Antibody Fv variants against a DUF2642 domain-containing protein

The target is a DUF2642 domain-containing protein from the Cyanobacteriota/Melainabacteria group.

Target sequence: MSNVSKERLFLRQWVGERVLVVTVEHGNYSGILTNIVFDQGNRLIYIMLDDKQCLNFDQIIEITLSK

Starting Fv, numbered sequentially along each chain: VH: QVQLVQSGAEVKKPGASVKVSCKASGYTFTDYLMHWVRQAPGQGLEWMGYIDIEIDHERYNEKFKGKATMTSDTSASTAYMELSSLRSDDTAVYYCARSSDLGGLSFAYWGQGTTVTVSS VL: DIVMTQSPSTLSASVGDRVTITCKASQSIFLTLAWYQQKPGKAPKLLISDASSLDSGVPSRFSGSGSGTEFTLTISSLQPDDFATYFCQQDYKPPITFGQGTKLEIK

Predicted structure:
């Protein structure tokens, strides 16, 4: 099992849940995880919060469930 | 060897409750989601939800919110699903299933199924 | 909810035939599709994950293809053991949904 596969699996199960996302340069974003986008090699490229906020996966440090 | 062993068949009257167990072995129980899937007689498969045992988080298919309650007992490596206020259309085979990979949503391992029959 | 639609609902074939079952998703699910085989009275058995990756121990006559919204399961030379019902499943996001099934019968 690769780190890429595990990260992909965690995110998919949380689609539709509210999350807190921490990014590089002290970015903090919260919202409903609405979309996960993969490339043709099955690698995660970016996610979307609230159907509008795009966050590049390579900028993400941490994602946690929030209430 | 990953193995999921479910409790035996149940016959219940409308309005009753039933609690199905799924005892896991052959892997680290807290590392994987446990899913529940039902199959009504002659019908296809319906995903009911999962419990993420490591973080004690449940996700239900909206269709089954209020009907199903998923819990686990980590000391017994056992997942449970309770169905409340049973109706005749709750008659089905209920499966527990474990994901293929850590946190995955496809199902490599299945219990043998538990038949729940609800009849007056 | 992502609707998974299989075709055909029933397929009659002979041993040795090449058969193809199609699964269509109501929206792009990228490669996140699994195929299952189920025999009467038994739990489903995983055949393929990620659209084309054979599960351990699955015979090589089974193959999967597709991406986005259209996927196929192919059995290159049907064996007696292959007569069963087949389901596709999207594992892109909850709620997890299955196709309605394709019953493969002996002709």
């Amino acid at each position: 099992m690769s780190n890429v596969s595990k990260e992909r699996l965690f995110l998919r199960q949380w689609v539709g849940e509210r999350v807190l996302v921490v990014t590089v340069e002290h970015g903090n974003y919260s919202g409903i995880l609405t979309n996960i986008v993969f490339d043709q090699g099955n690698r995660l490229i970016y996610i979307m919060l609230d159907d509008k906020q795009c966050l590049n996966f390579d900028q993400i440090i941490e994602i946690t469930l929030s209430k | 060897q990953v193995q999921l062993v479910q409790s035996g068949a149940e016959v219940k009257k409308p309005g009753a409750s039933v609690k199905v167990s799924c005892k896991a072995s052959g892997y680290t129980f807290t590392d994987y989601l446990m899913h529940w899937v039902r199959q009504a007689p002659g019908q296809g498969l319906e995903w009911m939800g999962y419990i993420d045992i490591e973080i004690d988080h449940e996700r239900y298919n909206e269709k089954f919110k209020g009907k199903a309650t998923m819990t686990s007992d980590t000391s017994a490596s056992t997942a449970y699903m309770e169905l409340s206020s049973l109706r005749s259309d709750d008659t089905a085979v209920y499966y527990c299933a474990r994901s293929s990979d850590l946190g995955g949503l496809s199902f490599a391992y299945w219990g043998q199924g538990t038949t729940v029959t609800v009849s007056s | 909810d992502i609707v998974m639609t299989q075709s055909p609902s029933t397929l009659s074939a002979s041993v040795g035939d090449r058969v193809t079952i199609t699964c269509k998703a109501s929206q792009s699910i990228f490669l996140t599709l699994a195929w299952y085989q189920q025999k009467p009275g038994k739990a489903p058995k995983l055949l393929i994950s990620d659209a084309s990756s054979l599960d351990s121990g699955v015979p090589s006559r089974f193959s999967g293809s597709g991406s986005g919204t259209e996927f196929t399961l192919t059995i290159s030379s049907l064996q007696p053991d292959d007569f069963a019902t087949y389901f596709c499943q999207q594992d892109y996001k909850p709620p997890i949904t299955f196709g309605q099934g394709t019953k493969l019968e002996i002709k």

Every structure and binding outcome described here comes from computational prediction, not from measurement.

Trial 1. The mutation heavy H57->K, in CDR-H2, is expected to hurt. The histidine hydrogen-bonds to target E17 and rests against target L65. Lysine might seem a natural partner for a glutamate, but the variant cannot be placed reliably on the target, so its contacts are unknown. Perhaps a flexible charged chain cannot replace a ring that offers both a hydrogen bond and a packing surface. The starting Fv remains the working design.

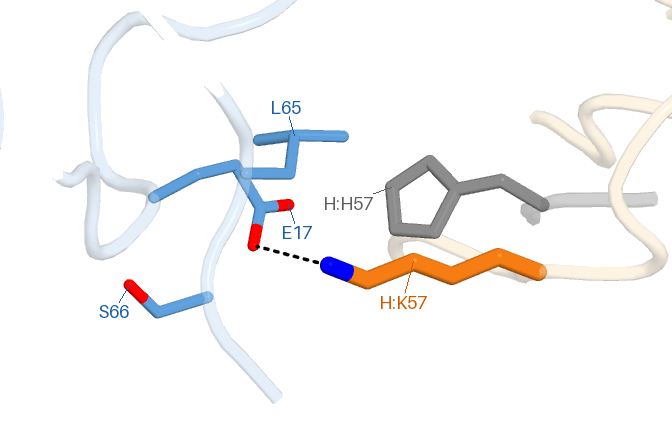
Heavy H57->K beside target E17, L65 and S66, with the old side chain in gray, the new one in orange and target residues in blue. Each close-up shows one of several predicted models, with close polar atoms joined by dashes; the text follows the consensus of the predictions, so the two can differ.

Trial 2. Light P94->Y, in CDR-L3, brings a large predicted loss. Proline lies against target Q13, and with tyrosine no dependable binding arrangement emerges. Proline is compact and restricts its own backbone, so the mutation may loosen the loop, crowd the target, or both. The proline stays.

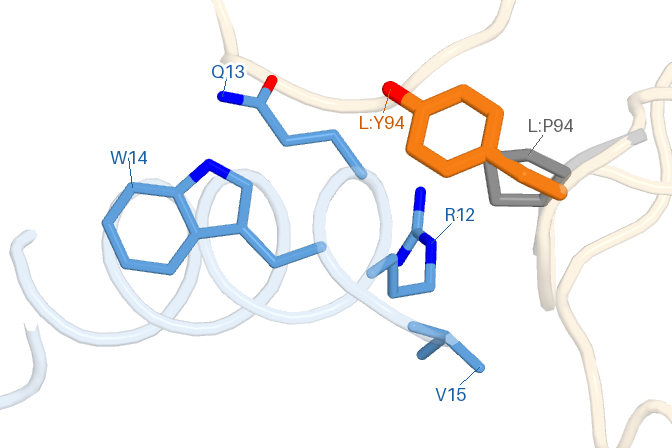
Light P94->Y, laid onto the working design's pose, with target R12, Q13, W14 and V15.

Trial 3. With light L31->H, in CDR-L1, the Fv is predicted to bind more tightly. Leucine touches only target N42. Histidine keeps that contact, adds a hydrogen bond to the same residue and reaches target F38, which neighboring light T32 now meets too. A polar ring plausibly suits this spot because the target presents an amide and an aromatic group close together. Light H31 enters the working design.

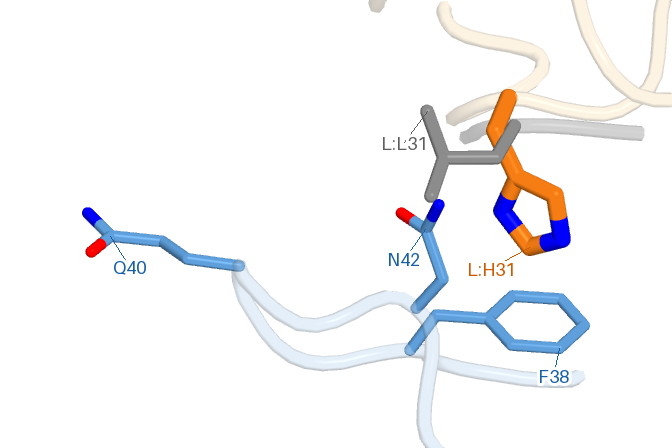
Light L31->H with target F38, Q40 and N42.

Trial 4. For heavy Y50->N, in CDR-H2, the predicted effect is positive. Tyrosine leans on target Q13 and hydrogen-bonds to its backbone. Asparagine gives up the packing but makes its own hydrogen bond to Q13, while heavy R59 settles against that glutamine. The small amide may be a better fit where several binder residues converge, so a larger contact surface is not always an advantage. Heavy N50 is carried forward.

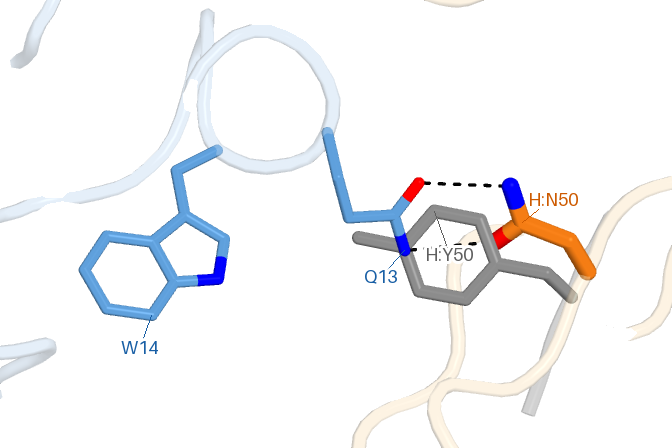
Heavy Y50->N with target Q13 and W14.

Trial 5. Light H31->N, in CDR-L1, is expected to hurt considerably. Asparagine still hydrogen-bonds to target N42, but loses the histidine's packing against target F38 and N42. A new salt bridge elsewhere, from heavy D31 to target K6, does not make up the difference. This suggests that a hydrogen bond alone is not enough here, and that the ring's surface matters. The working design keeps histidine.

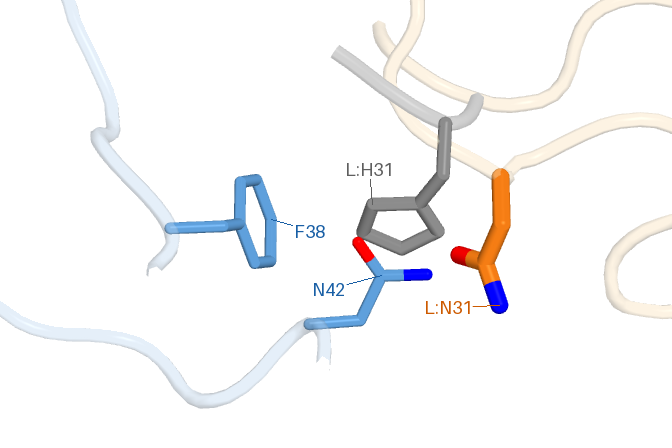
Light H31->N with target F38 and N42.

Trial 6. Heavy S99->T, in CDR-H3, gives a large predicted loss. Serine only grazes target F10, and threonine makes no lasting target contact, although heavy L102 now lies against F10. These contacts do not explain so large an effect. One possibility is that threonine's extra methyl group, close to the backbone, disturbs the loop's shape. Serine is retained.

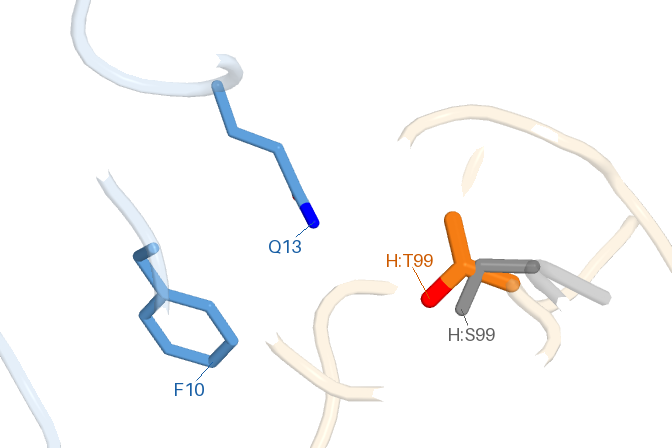
Heavy S99->T with target F10 and Q13.

Trial 7. Heavy S99->F in CDR-H3 is paired with light K93->M in CDR-L3, and the variant is predicted to bind far more weakly. In the working design, the serine brushes target F10 and the lysine rests on target V15. The variant's placement is too uncertain to give new contacts. Together with trial 6, this fits a shortage of room at heavy position 99, but the loss of the lysine could also contribute. Neither mutation is kept.

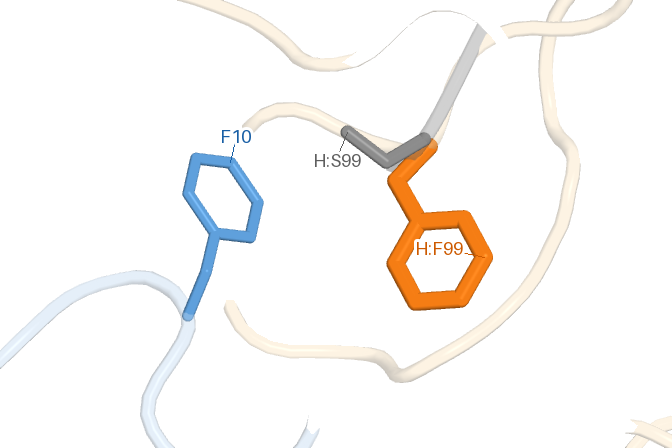
Heavy S99->F, laid onto the working design's pose, with target F10.

Trial 8. The predicted effect of heavy L105->H, in CDR-H3, is negative. Leucine lies against both target R12 and Q13, whereas histidine keeps only the R12 contact. Arginine and glutamine have hydrocarbon stems beneath their polar tips, and leucine probably fits against these better than a flat, polar ring does. Leucine remains in place.

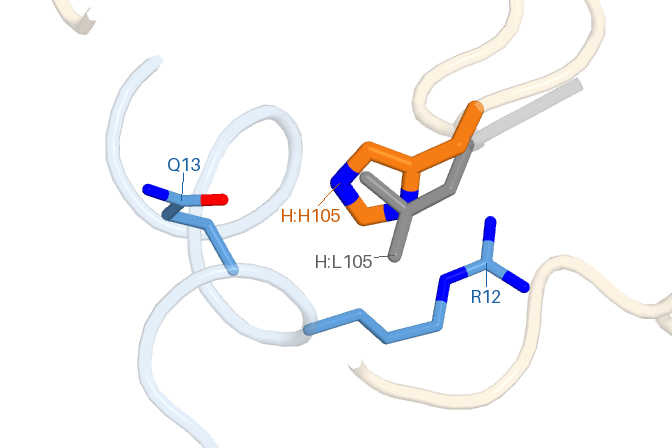
Heavy L105->H with target R12 and Q13.

Trial 9. Light F30->M, in CDR-L1, is expected to hurt greatly. Phenylalanine covers target V37 and F38, a hydrophobic stretch of strand, and the methionine variant has no trustworthy modelled position on the target. Since both side chains are hydrophobic, the likely distinction is shape: a broad, rigid ring against a narrow, flexible chain. The working design is unchanged.

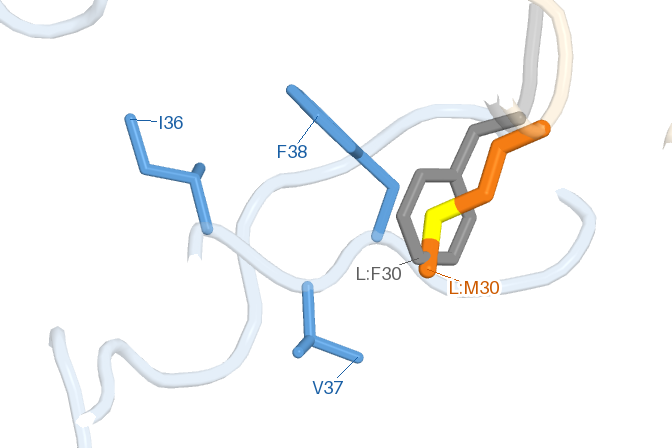
Light F30->M, laid onto the working design's pose, with target I36, V37 and F38.

Trial 10. Heavy D101->E and heavy L102->M, neighbors in CDR-H3, together yield a predicted gain. Neither original residue touches the target consistently, nor does the new glutamate, but methionine reaches target F10. Two packing contacts disappear, heavy R59 with target Q13 and light T32 with target F38. Methionine's long, sulfur-containing chain often sits well against aromatic rings, which is a plausible explanation, although this trial cannot divide the credit between the mutations. Both join the working design.

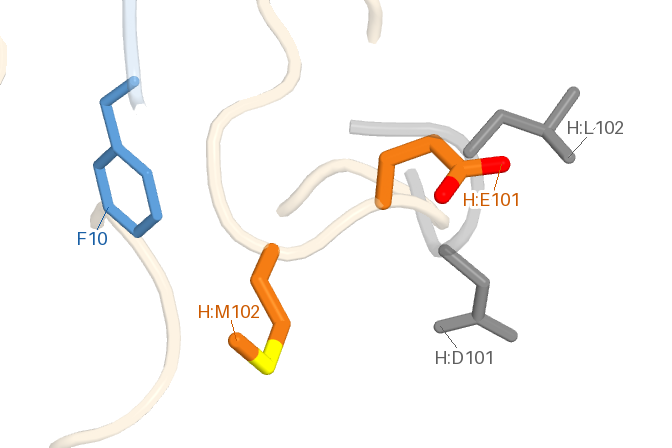
Heavy L102->M and D101->E with target F10, the earlier binder laid onto the new pose.

Trial 11. With heavy R59->S, in CDR-H2, the Fv is predicted to bind much more weakly. Arginine hydrogen-bonds to the backbone of target Q13 and V15, lies along target E17 and forms a salt bridge with it. Serine scarcely reaches E17. The Fv also shifts, losing the heavy N50 hydrogen bond to target Q13 and the packing of heavy L33 on target F10 and heavy H57 on target E17. Arginine's reach and charge thus appear to anchor the surrounding contacts too, and it is kept.

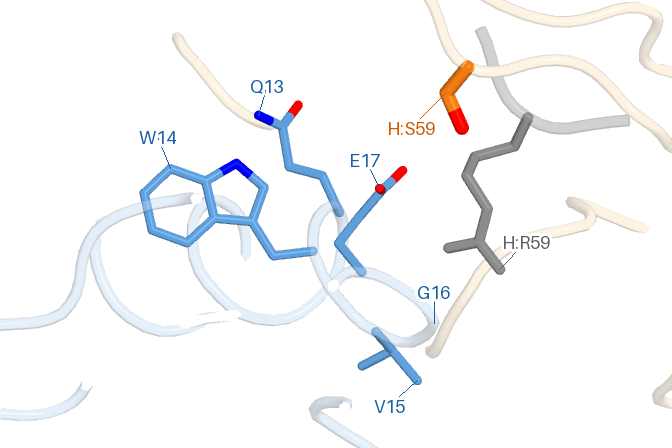
Heavy R59->S with target Q13, W14, V15, G16 and E17.

Trial 12. Combining heavy D52->L and heavy R59->L, both in CDR-H2, produces a large predicted loss. Where the aspartate only skims target F10, heavy L52 packs against target F10 and W14. Heavy L59, however, makes only glancing contact with target Q13 and E17, with none of arginine's polar bonds. Heavy H57 also loses its hold on target E17, and heavy L105 leaves target Q13. New contacts from heavy D31 to target K6 and light T32 to target F38 do not compensate. Trial 11 makes the missing arginine the likeliest cause, though heavy L52 is not tested alone. Both mutations are dropped.

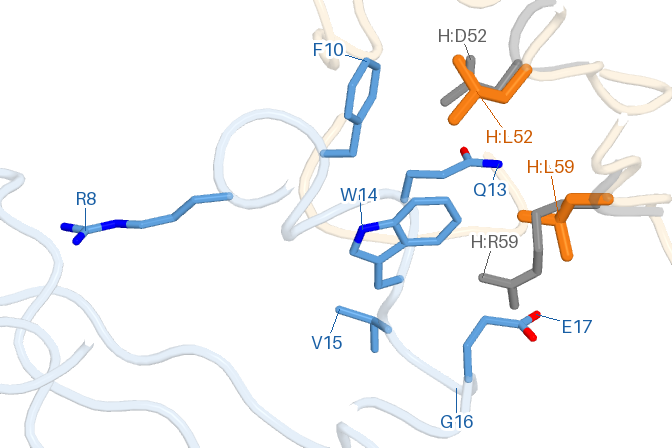
Heavy R59->L and D52->L with target R8, F10, Q13, W14, V15, G16 and E17.

Trial 13. For heavy D52->Y with heavy E54->D, both in CDR-H2, the predicted effect is negative. Tyrosine turns a faint contact with target F10 into packing on F10 and W14, and heavy D54 forms a salt bridge to target K6 where the glutamate had no stable partner. Heavy M102 gains target L9, and light T32 gains target F38. Against these additions, heavy H57 loses both its hydrogen bond and its packing with target E17. The same loss occurs in trial 12, so bulk at heavy position 52 may disturb an interaction worth more than the new ones. The pair is not adopted.

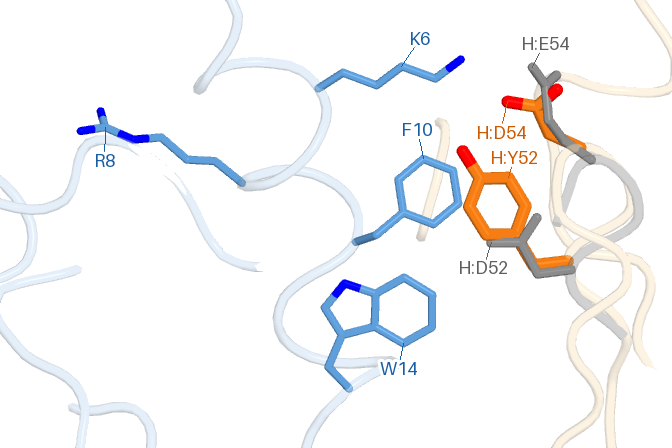
Heavy D52->Y and E54->D with target K6, R8, F10 and W14.

Trial 14. Heavy E101->D in CDR-H3 and light H31->N in CDR-L1 are together expected to hurt severely. Neither acid at heavy position 101 holds a target contact. Light N31 touches target N42 but lacks the histidine's hydrogen bond and its contact with target F38. Elsewhere, heavy M102 leaves target F10 and heavy H57 stops packing against target E17, while heavy R59 regains its packing on target Q13. The light mutation alone gives a large predicted loss in trial 5, so this result says little about heavy position 101. Neither change is carried forward.

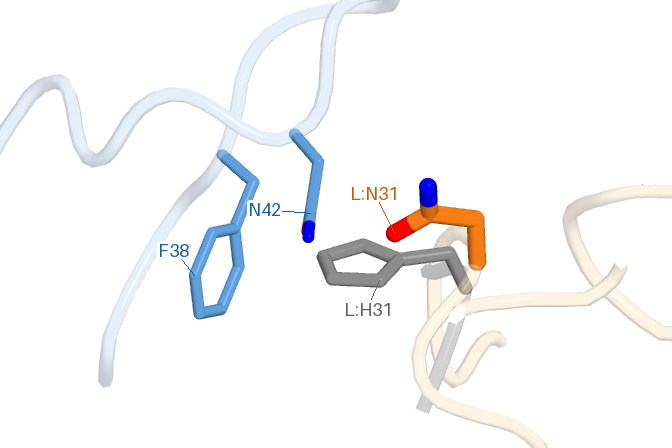
Light H31->N with target F38 and N42.

Trial 15. Heavy N50->T in CDR-H2, together with heavy G103->M in CDR-H3, leads to a large predicted loss. In the working design, the asparagine hydrogen-bonds to target Q13 and the glycine lightly touches target F10. The variant yields no reliable complex to inspect. Threonine may be too short to preserve the bond, or methionine may crowd a loop that needs glycine's flexibility; the two effects cannot be separated. The working design stands.

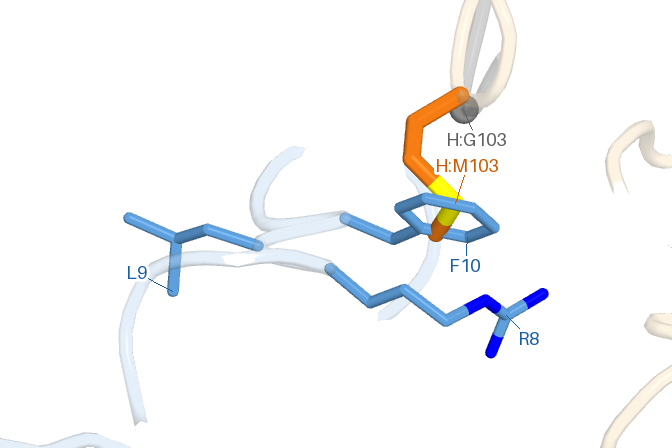
Heavy G103->M, laid onto the working design's pose, with target R8, L9 and F10.

The best design overall is the one from trial 10, carrying light L31->H and heavy Y50->N, D101->E and L102->M. It shows a large predicted gain over the starting Fv, and its interface is modelled with confidence.

Final sequence: VH: QVQLVQSGAEVKKPGASVKVSCKASGYTFTDYLMHWVRQAPGQGLEWMGNIDIEIDHERYNEKFKGKATMTSDTSASTAYMELSSLRSDDTAVYYCARSSEMGGLSFAYWGQGTTVTVSS VL: DIVMTQSPSTLSASVGDRVTITCKASQSIFHTLAWYQQKPGKAPKLLISDASSLDSGVPSRFSGSGSGTEFTLTISSLQPDDFATYFCQQDYKPPITFGQGTKLEIK

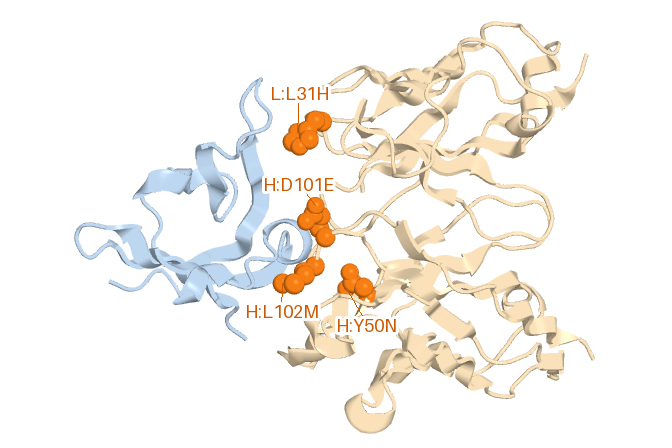
The whole final complex, with the target in pale blue, the binder in pale orange and the side chains that differ from the start as orange spheres.

The predictions favor a binder that meets the target's R12 to E17 segment with well-placed polar groups. On the heavy chain, that means arginine at 59 for the target's backbone and E17, histidine at 57 for target E17 and L65, and a compact asparagine at 50 for target Q13. Nonpolar heavy L105 and light P94 pack around that same glutamine. Heavy L33 also touches it, and light D91 forms a salt bridge with target R12, though neither position is varied.

Around target F38, the predictions favor rings: phenylalanine at light 30, and histidine at light 31, which also hydrogen-bonds to target N42. The untested light Y92 adds contacts with target I36 and F38. Near target F10, they favor heavy M102, supported only in combination with heavy E101.

The changes to avoid, on these predictions, are replacing the CDR-L1 rings with open chains, enlarging heavy S99 or light P94, and trading the bonds to target E17 for extra contacts elsewhere. Bulk at heavy 52 or 103 is also suspect, though that evidence comes only from paired mutations.